Q: The target is Thioredoxin-1 from Oscillatoriales: MLLSVSEQQFSKEVLSASTPILVHFWAPWCGLCKLIVPQLEQFQTQWTGQVQVFGINADQNLKLASTYRLQNLPTLILFHQGEPLYRIEHLLRREDLLKTLNGFMLNYQHDCYTRPLKTPEYLQLEA

The starting minibinder is: SLREYRRAERAFTRVAMRMVDKLEDLSQEEKDPLRTFHKLTIQKKIEKLIAEGEPVDVEDTLRMIRRIIEEFDEAAARARAQ

Folding the sequences together gives this model.
């Protein structure tokens, strides 16, 4: 089961975190949100110590939902050092999810080793 | 089909966004939460219809969108009067 955070915890647990944080915006009525949880748990396990996954209930945290301009659920945003780096909000097939998330981590690590080079735009859009 | 439900969801969302954009009495700070609330509420309604196997009721959904806007606009006006 993934850990959940609220608006009160967001700055400390997400924006100030030392590792990248994947935020899963969900709601109880969202069927696809429930179906992807096992893949999110698998992703966190594959990257143990290098990423943390937190869930945020959008129904209970509307200010955050507005701040990040959620258009539908699920929405997944990878944060690092307070910046939203990568985003998924139009997931058509859940079998593509792990490939996309692993791609985010590889792009993130490449940026860390090659600073200040910008990540090519097409790598950020492969989601 | 799922495609038809998602197409309807996008169409209602566009209608709601256009209605919000036309509100002259709300600031962007007031409009942003309203946009988000509409997007999620429309999705919630569509997810329920999918789960129940029910068709999309266009008139009912448009009535919901208008009511949400009216309630936000009334709440914003009340806050400014205080």
């Amino acid at each position: 089961m993934l850990l959940s955070v609220s608006e009160q915890q967001f700055s400390k647990e997400v924006l100030s975190a030392s590792t990248p944080i994947l935020v899963h915006f969900w709601a109880p009525w969202c069927g696809l949100c429930k179906l992807i949880v096992p893949q999110l748990e698998q992703f966190q396990t594959q990257w143990t110590g290098q990423v943390q996954v937190f869930g945020i209930n959008a129904d209970q945290n509307l200010k955050l939902a507005s701040t990040y301009r959620l258009q539908n659920l699920p929405t997944l945003i990878l944060f690092h050092q307070g910046e939203p780096l990568y985003r998924i909000e139009h997931l058509l097939r859940r079998e593509d999810l792990l490939k996309t998330l692993n791609g985010f981590m590889l792009n993130y690590q490449h940026d860390c080793y090659t600073r200040p080079l910008k990540t090519p735009e097409y790598l950020q859009l492969e989601a | 089909s799922l495609r038809e439900y998602r197409r309807a969801e996008r169409a209602f969302t566009r209608v709601a966004m256009r209605m919000v954009d036309k509100l002259e009495d709300l600031s962007q700070e007031e409009k942003d939460p309203l946009r988000t609330f509409h997007k999620l509420t429309i999705q919630k309604k569509i997810e329920k219809l999918i789960a129940e196997g029910e068709p999309v009721d266009v008139e009912d959904t448009l009535r919901m969108i208008r009511r949400i806007i009216e309630e936000f606009d009334e709440a914003a006006a009340r806050a400014r009067a205080q």

A: Every structure and outcome here is a computational prediction, not an assay result.

Q: What's the verdict on Q43Y in the binder?

A: Very unfavourable, with far weaker predicted binding. Q43, on the binder's second helix, rests against target W29 and N72 and hydrogen bonds to the backbone of L73. The mutant has no reliable bound pose, perhaps because tyrosine is too bulky to reproduce that bond. The starting design remains the template.

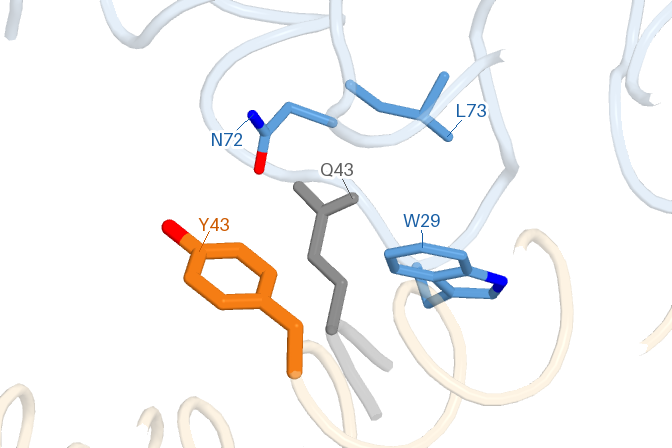
Q43Y, with the old side chain gray, the new one orange, and target W29, N72 and L73 blue. Throughout, dashed lines are the polar contacts of just the one model drawn; a bond that most other predictions lack is treated as absent in the text.

Q: How does binding shift, if at all, with L40S?

A: It shifts sharply downward in the prediction. Binder L40 lies against target L73, and with serine the binder cannot be placed with confidence. A small polar side chain probably leaves that hydrophobic contact unfilled.

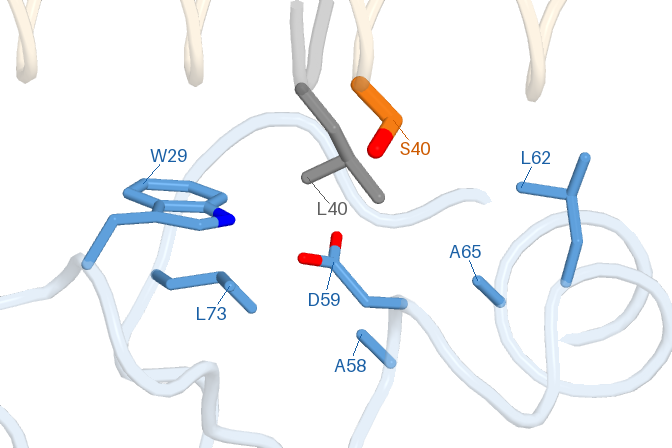
L40S laid onto the template's pose, with target W29, A58, L62 and L73.

Q: What does F37K do to affinity?

A: It raises predicted affinity. Both side chains contact target L62, so the contacts don't explain the gain. Lysine may offer its carbon chain to the leucine while its charged tip suits the surroundings better than a ring. This mutant becomes the template.

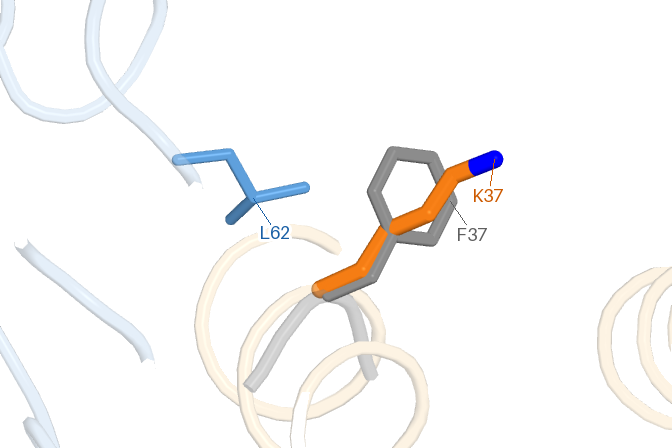
F37K beside target L62.

Q: Does T41Q make this a weaker binder?

A: Stronger, in fact, by prediction. T41 has no lasting contact, whereas the longer glutamine just reaches target D59. Binder P33 also gains contact with target L62, while Q43 loses its packing against target L73, and E47 against W29. A small resettling of the helix may contribute. The template now carries F37K/T41Q.

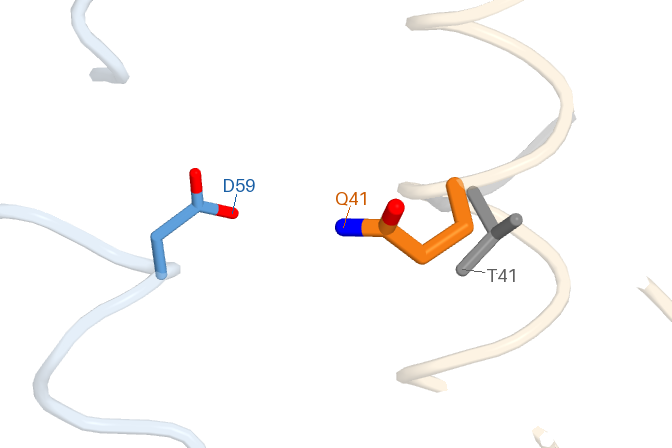
T41Q beside target D59.

Q: What's the verdict on A76V?

A: Neutral, with predicted binding about the same. Neither residue makes steady contact from this spot on the third helix. Binder Q43 and E47 regain their packing and P33 loses its own, to no clear net effect. The template keeps A76.

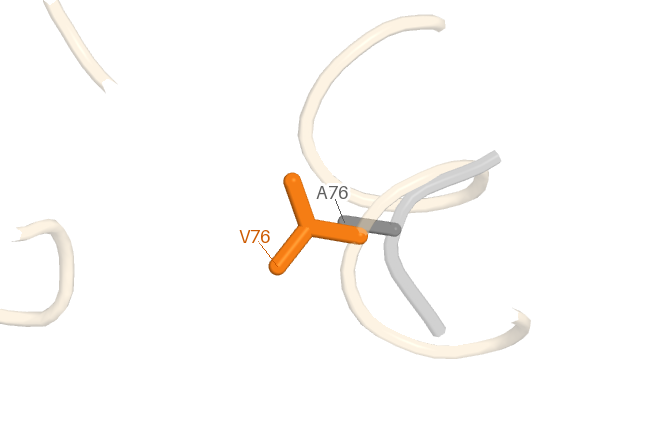
A76V, with no target residue close enough to draw.

Q: How does binding shift, if at all, with K44I?

A: Predicted binding drops steeply. Binder K44 lies against target W29, and the mutant finds no dependable pose. Lysine can lay its flexible chain and positive charge against an aromatic ring, which a short, branched isoleucine probably cannot imitate.

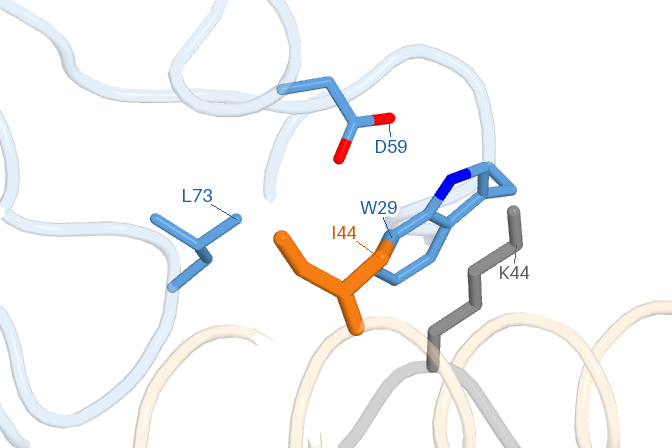
K44I with target W29, D59 and L73.

Q: What does E47P do to affinity?

A: It greatly lowers predicted affinity. Binder E47 only grazes target W29, C30 and G31, yet proline leaves the pose uncertain. Proline lacks the backbone hydrogen that helical bonding needs, so distortion of the binding helix is a likely cause.

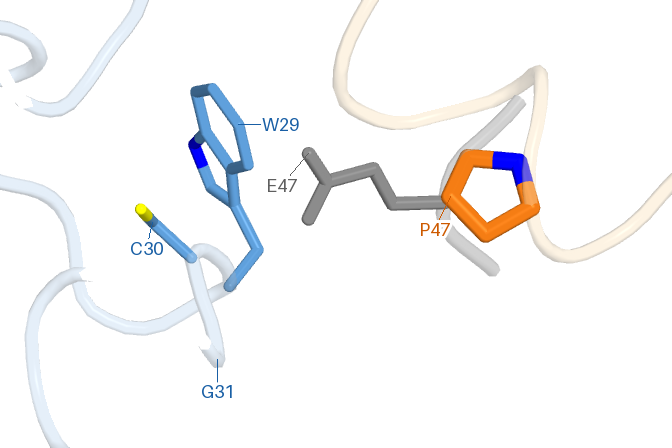
E47P with target W29, C30 and G31.

Q: Does Q41Y make this a weaker binder?

A: Yes, it is predicted to be weaker. Tyrosine gives up glutamine's light touch on target D59 and finds no steady partner. Binder E47 regains target W29, but P33 loses target L62. A slender polar side chain seems to fit better, and Q41 stays.

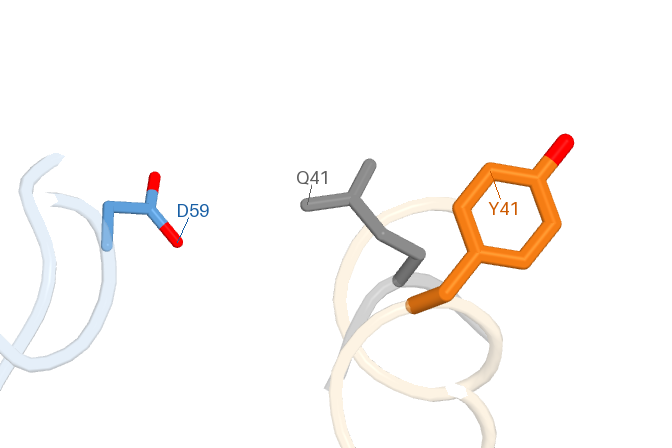
Q41Y beside target D59.

Q: What's the verdict on K44M?

A: Unfavourable, with much weaker computed binding. Methionine still lies against target W29, as lysine does. Since it is similarly long and flexible but neutral, the missing positive charge is a plausible cause.

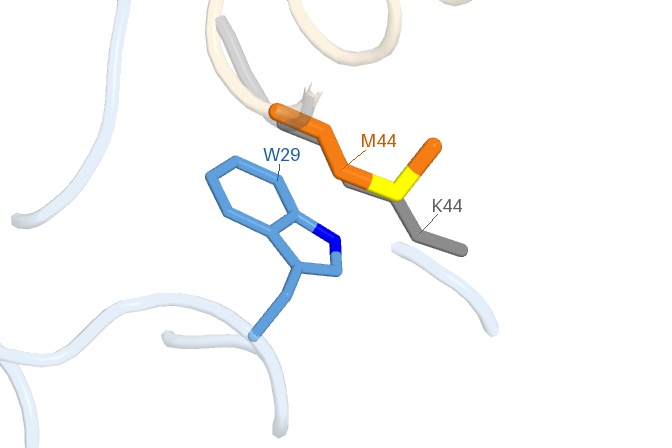
K44M beside target W29.

Q: How does binding shift, if at all, with K37E?

A: It is predicted to shift far downward. Binder K37 contacts target L62, while glutamate yields no trustworthy pose. Neutral phenylalanine also supports that contact, so the trouble may be a negative charge on a chain with less nonpolar surface for the leucine.

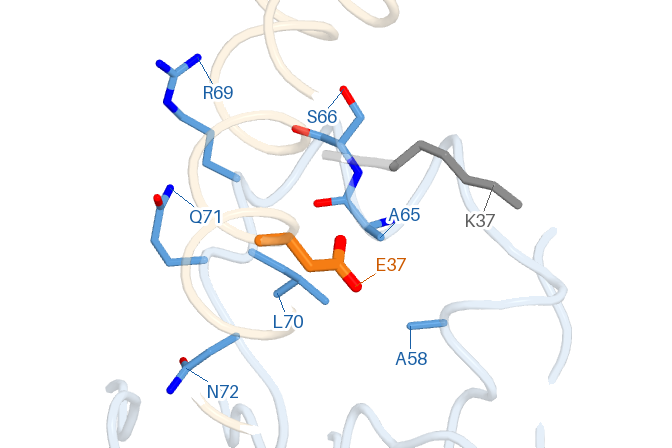
K37E laid onto the template's pose, with target residues including A58, A65, S66 and R69.

Q: What does K44R do to affinity?

A: Nothing meaningful; predicted affinity holds steady. Arginine keeps the contact with target W29 and, like lysine, is long and positive. That fits the idea of a cation attracted to the tryptophan ring. With no gain, the template keeps K44.

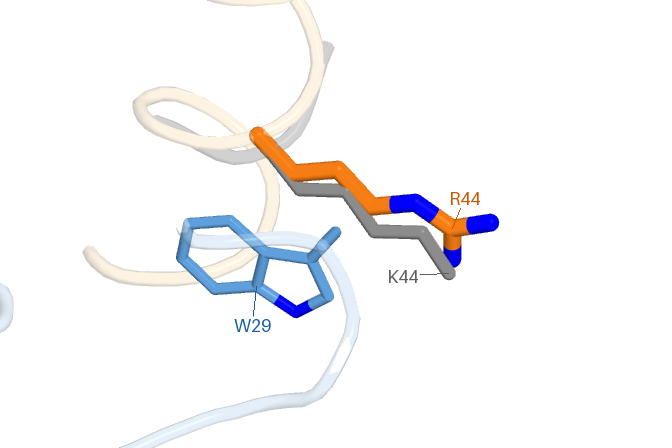
K44R beside target W29.

Q: Does K39Y make this a weaker binder?

A: Yes, far weaker in the prediction. Binder K39 lies along target Q71 and hydrogen bonds to it. The mutant has no convincing pose, possibly because a rigid ring cannot fit beside that loop.

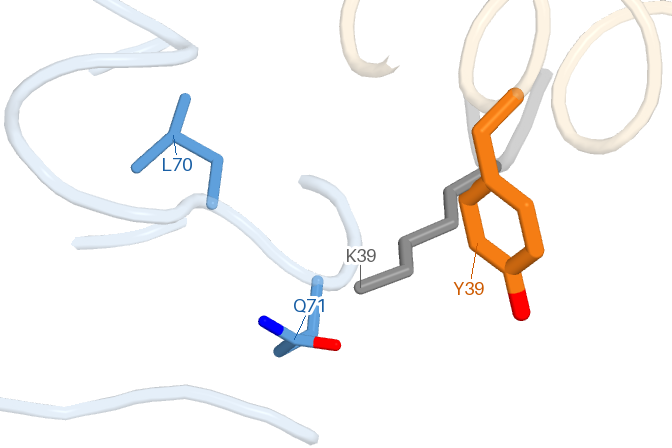
K39Y laid onto the template's pose, with target L70 and Q71.

Q: What's the verdict on K44W?

A: Unfavourable: expected binding is far weaker. The new tryptophan still meets target W29, but contact between rings apparently cannot replace what lysine provides.

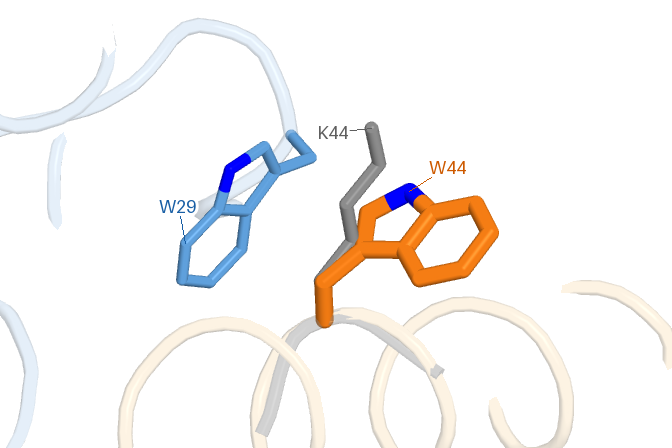
K44W beside target W29.

Q: How does binding shift, if at all, with K44Y?

A: Modelled binding falls a long way. Where lysine sits against target W29, tyrosine gives no reliable arrangement. It is another uncharged side chain, which again points to a need for positive charge.

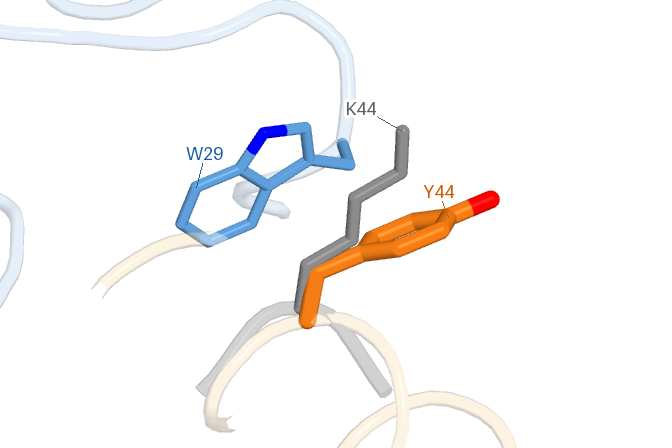
K44Y beside target W29.

Q: What does P33I do to affinity?

A: It raises predicted affinity. Binder P33 touches target L62, whereas isoleucine leans on target K63 and has a backbone hydrogen bond with S66. Binder E29 also gains a salt bridge to target K63. Replacing proline may let this stretch sit better against the target's helix. P33I joins the template.

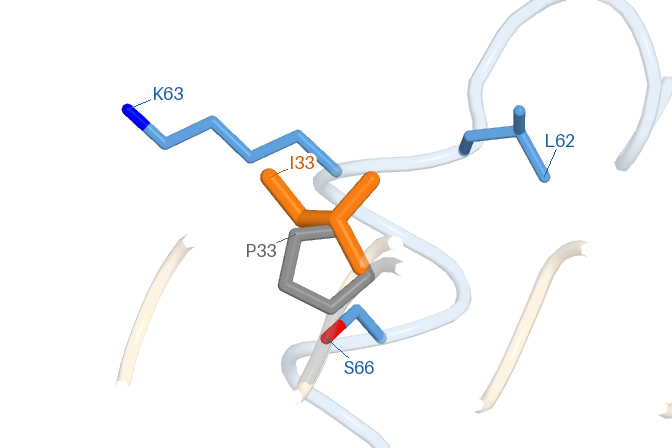
P33I with target L62, K63 and S66.

Q: Does K39L make this a weaker binder?

A: Not weaker, just about equivalent by prediction. Leucine loses the hydrogen bond to target Q71 and only brushes L70 and Q71, while binder L40 loses contact with target N72. That hydrogen bond therefore seems dispensable, though the template keeps K39.

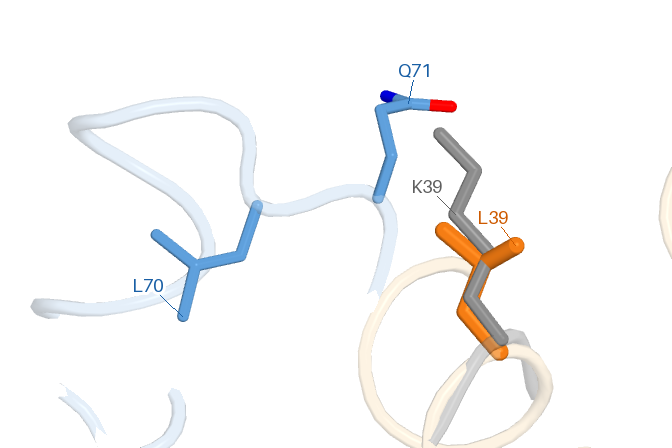
K39L with target L70 and Q71.

Q: What's the verdict on K39I?

A: Unfavourable, with a large predicted loss of binding. Isoleucine touches target Q71 without the hydrogen bond, binder L40 loses target N72, and binder E47 gains target W29. Leucine tolerates the same losses, so they don't explain the result. Isoleucine's branch next to the backbone may suit this helical site poorly.

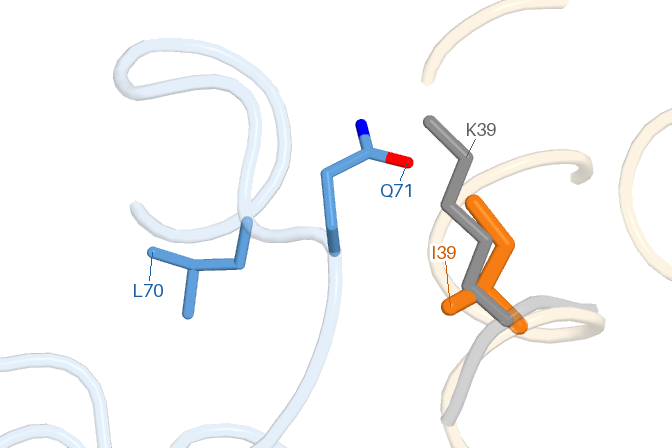
K39I with target L70 and Q71.

Q: How does binding shift, if at all, with K44W now that the template carries I33?

A: Predicted binding again shifts far downward. Tryptophan keeps lysine's contact with target W29, but the change at position 33 apparently does not make up for losing lysine.

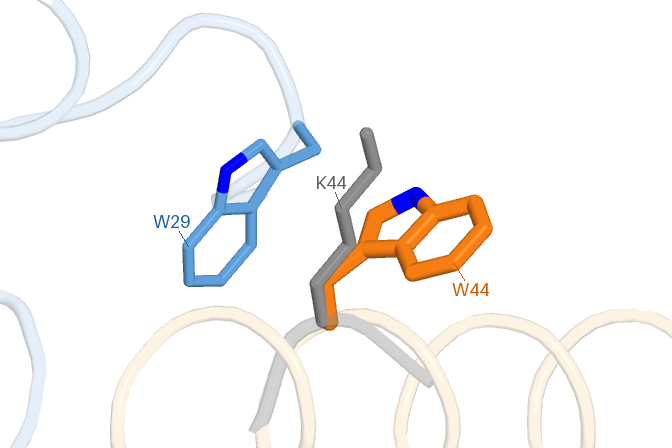
K44W beside target W29.

Q: Which design comes out best overall?

A: The P33I/F37K/T41Q mutant, which has a confidently modelled interface and is predicted to bind far better than the start. Its sequence is: SLREYRRAERAFTRVAMRMVDKLEDLSQEEKDILRTKHKLQIQKKIEKLIAEGEPVDVEDTLRMIRRIIEEFDEAAARARAQ

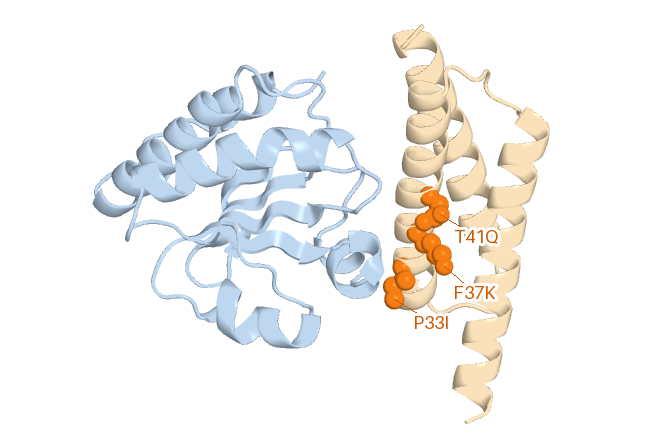
The whole final complex, with the target pale blue, the binder pale orange, and the side chains that differ from the start as orange spheres.

Q: What does this target want from a binder?

A: The predictions favour an interface carried by the binder's second helix. At its centre, hydrophobic L40 meets target A58, N72 and L73, and Q43 hydrogen bonds to the backbone of target L73. Position 44 favours a long, positive side chain against target W29: lysine and arginine serve about equally, while every neutral replacement tried does far worse.

Along the target's helix, the predictions favour isoleucine at binder position 33 beside K63, lysine at 37 beside L62, and glutamine at 41 near D59. Binder E29, D32 and T36 add contacts with target K63, A65 and S66, though no mutant tests them. Position 39 accepts lysine or leucine beside target Q71.

On the binder, the predictions argue against glutamate at 37, isoleucine or tyrosine at 39, serine at 40, tyrosine at 41 or 43, and proline at 33 or 47.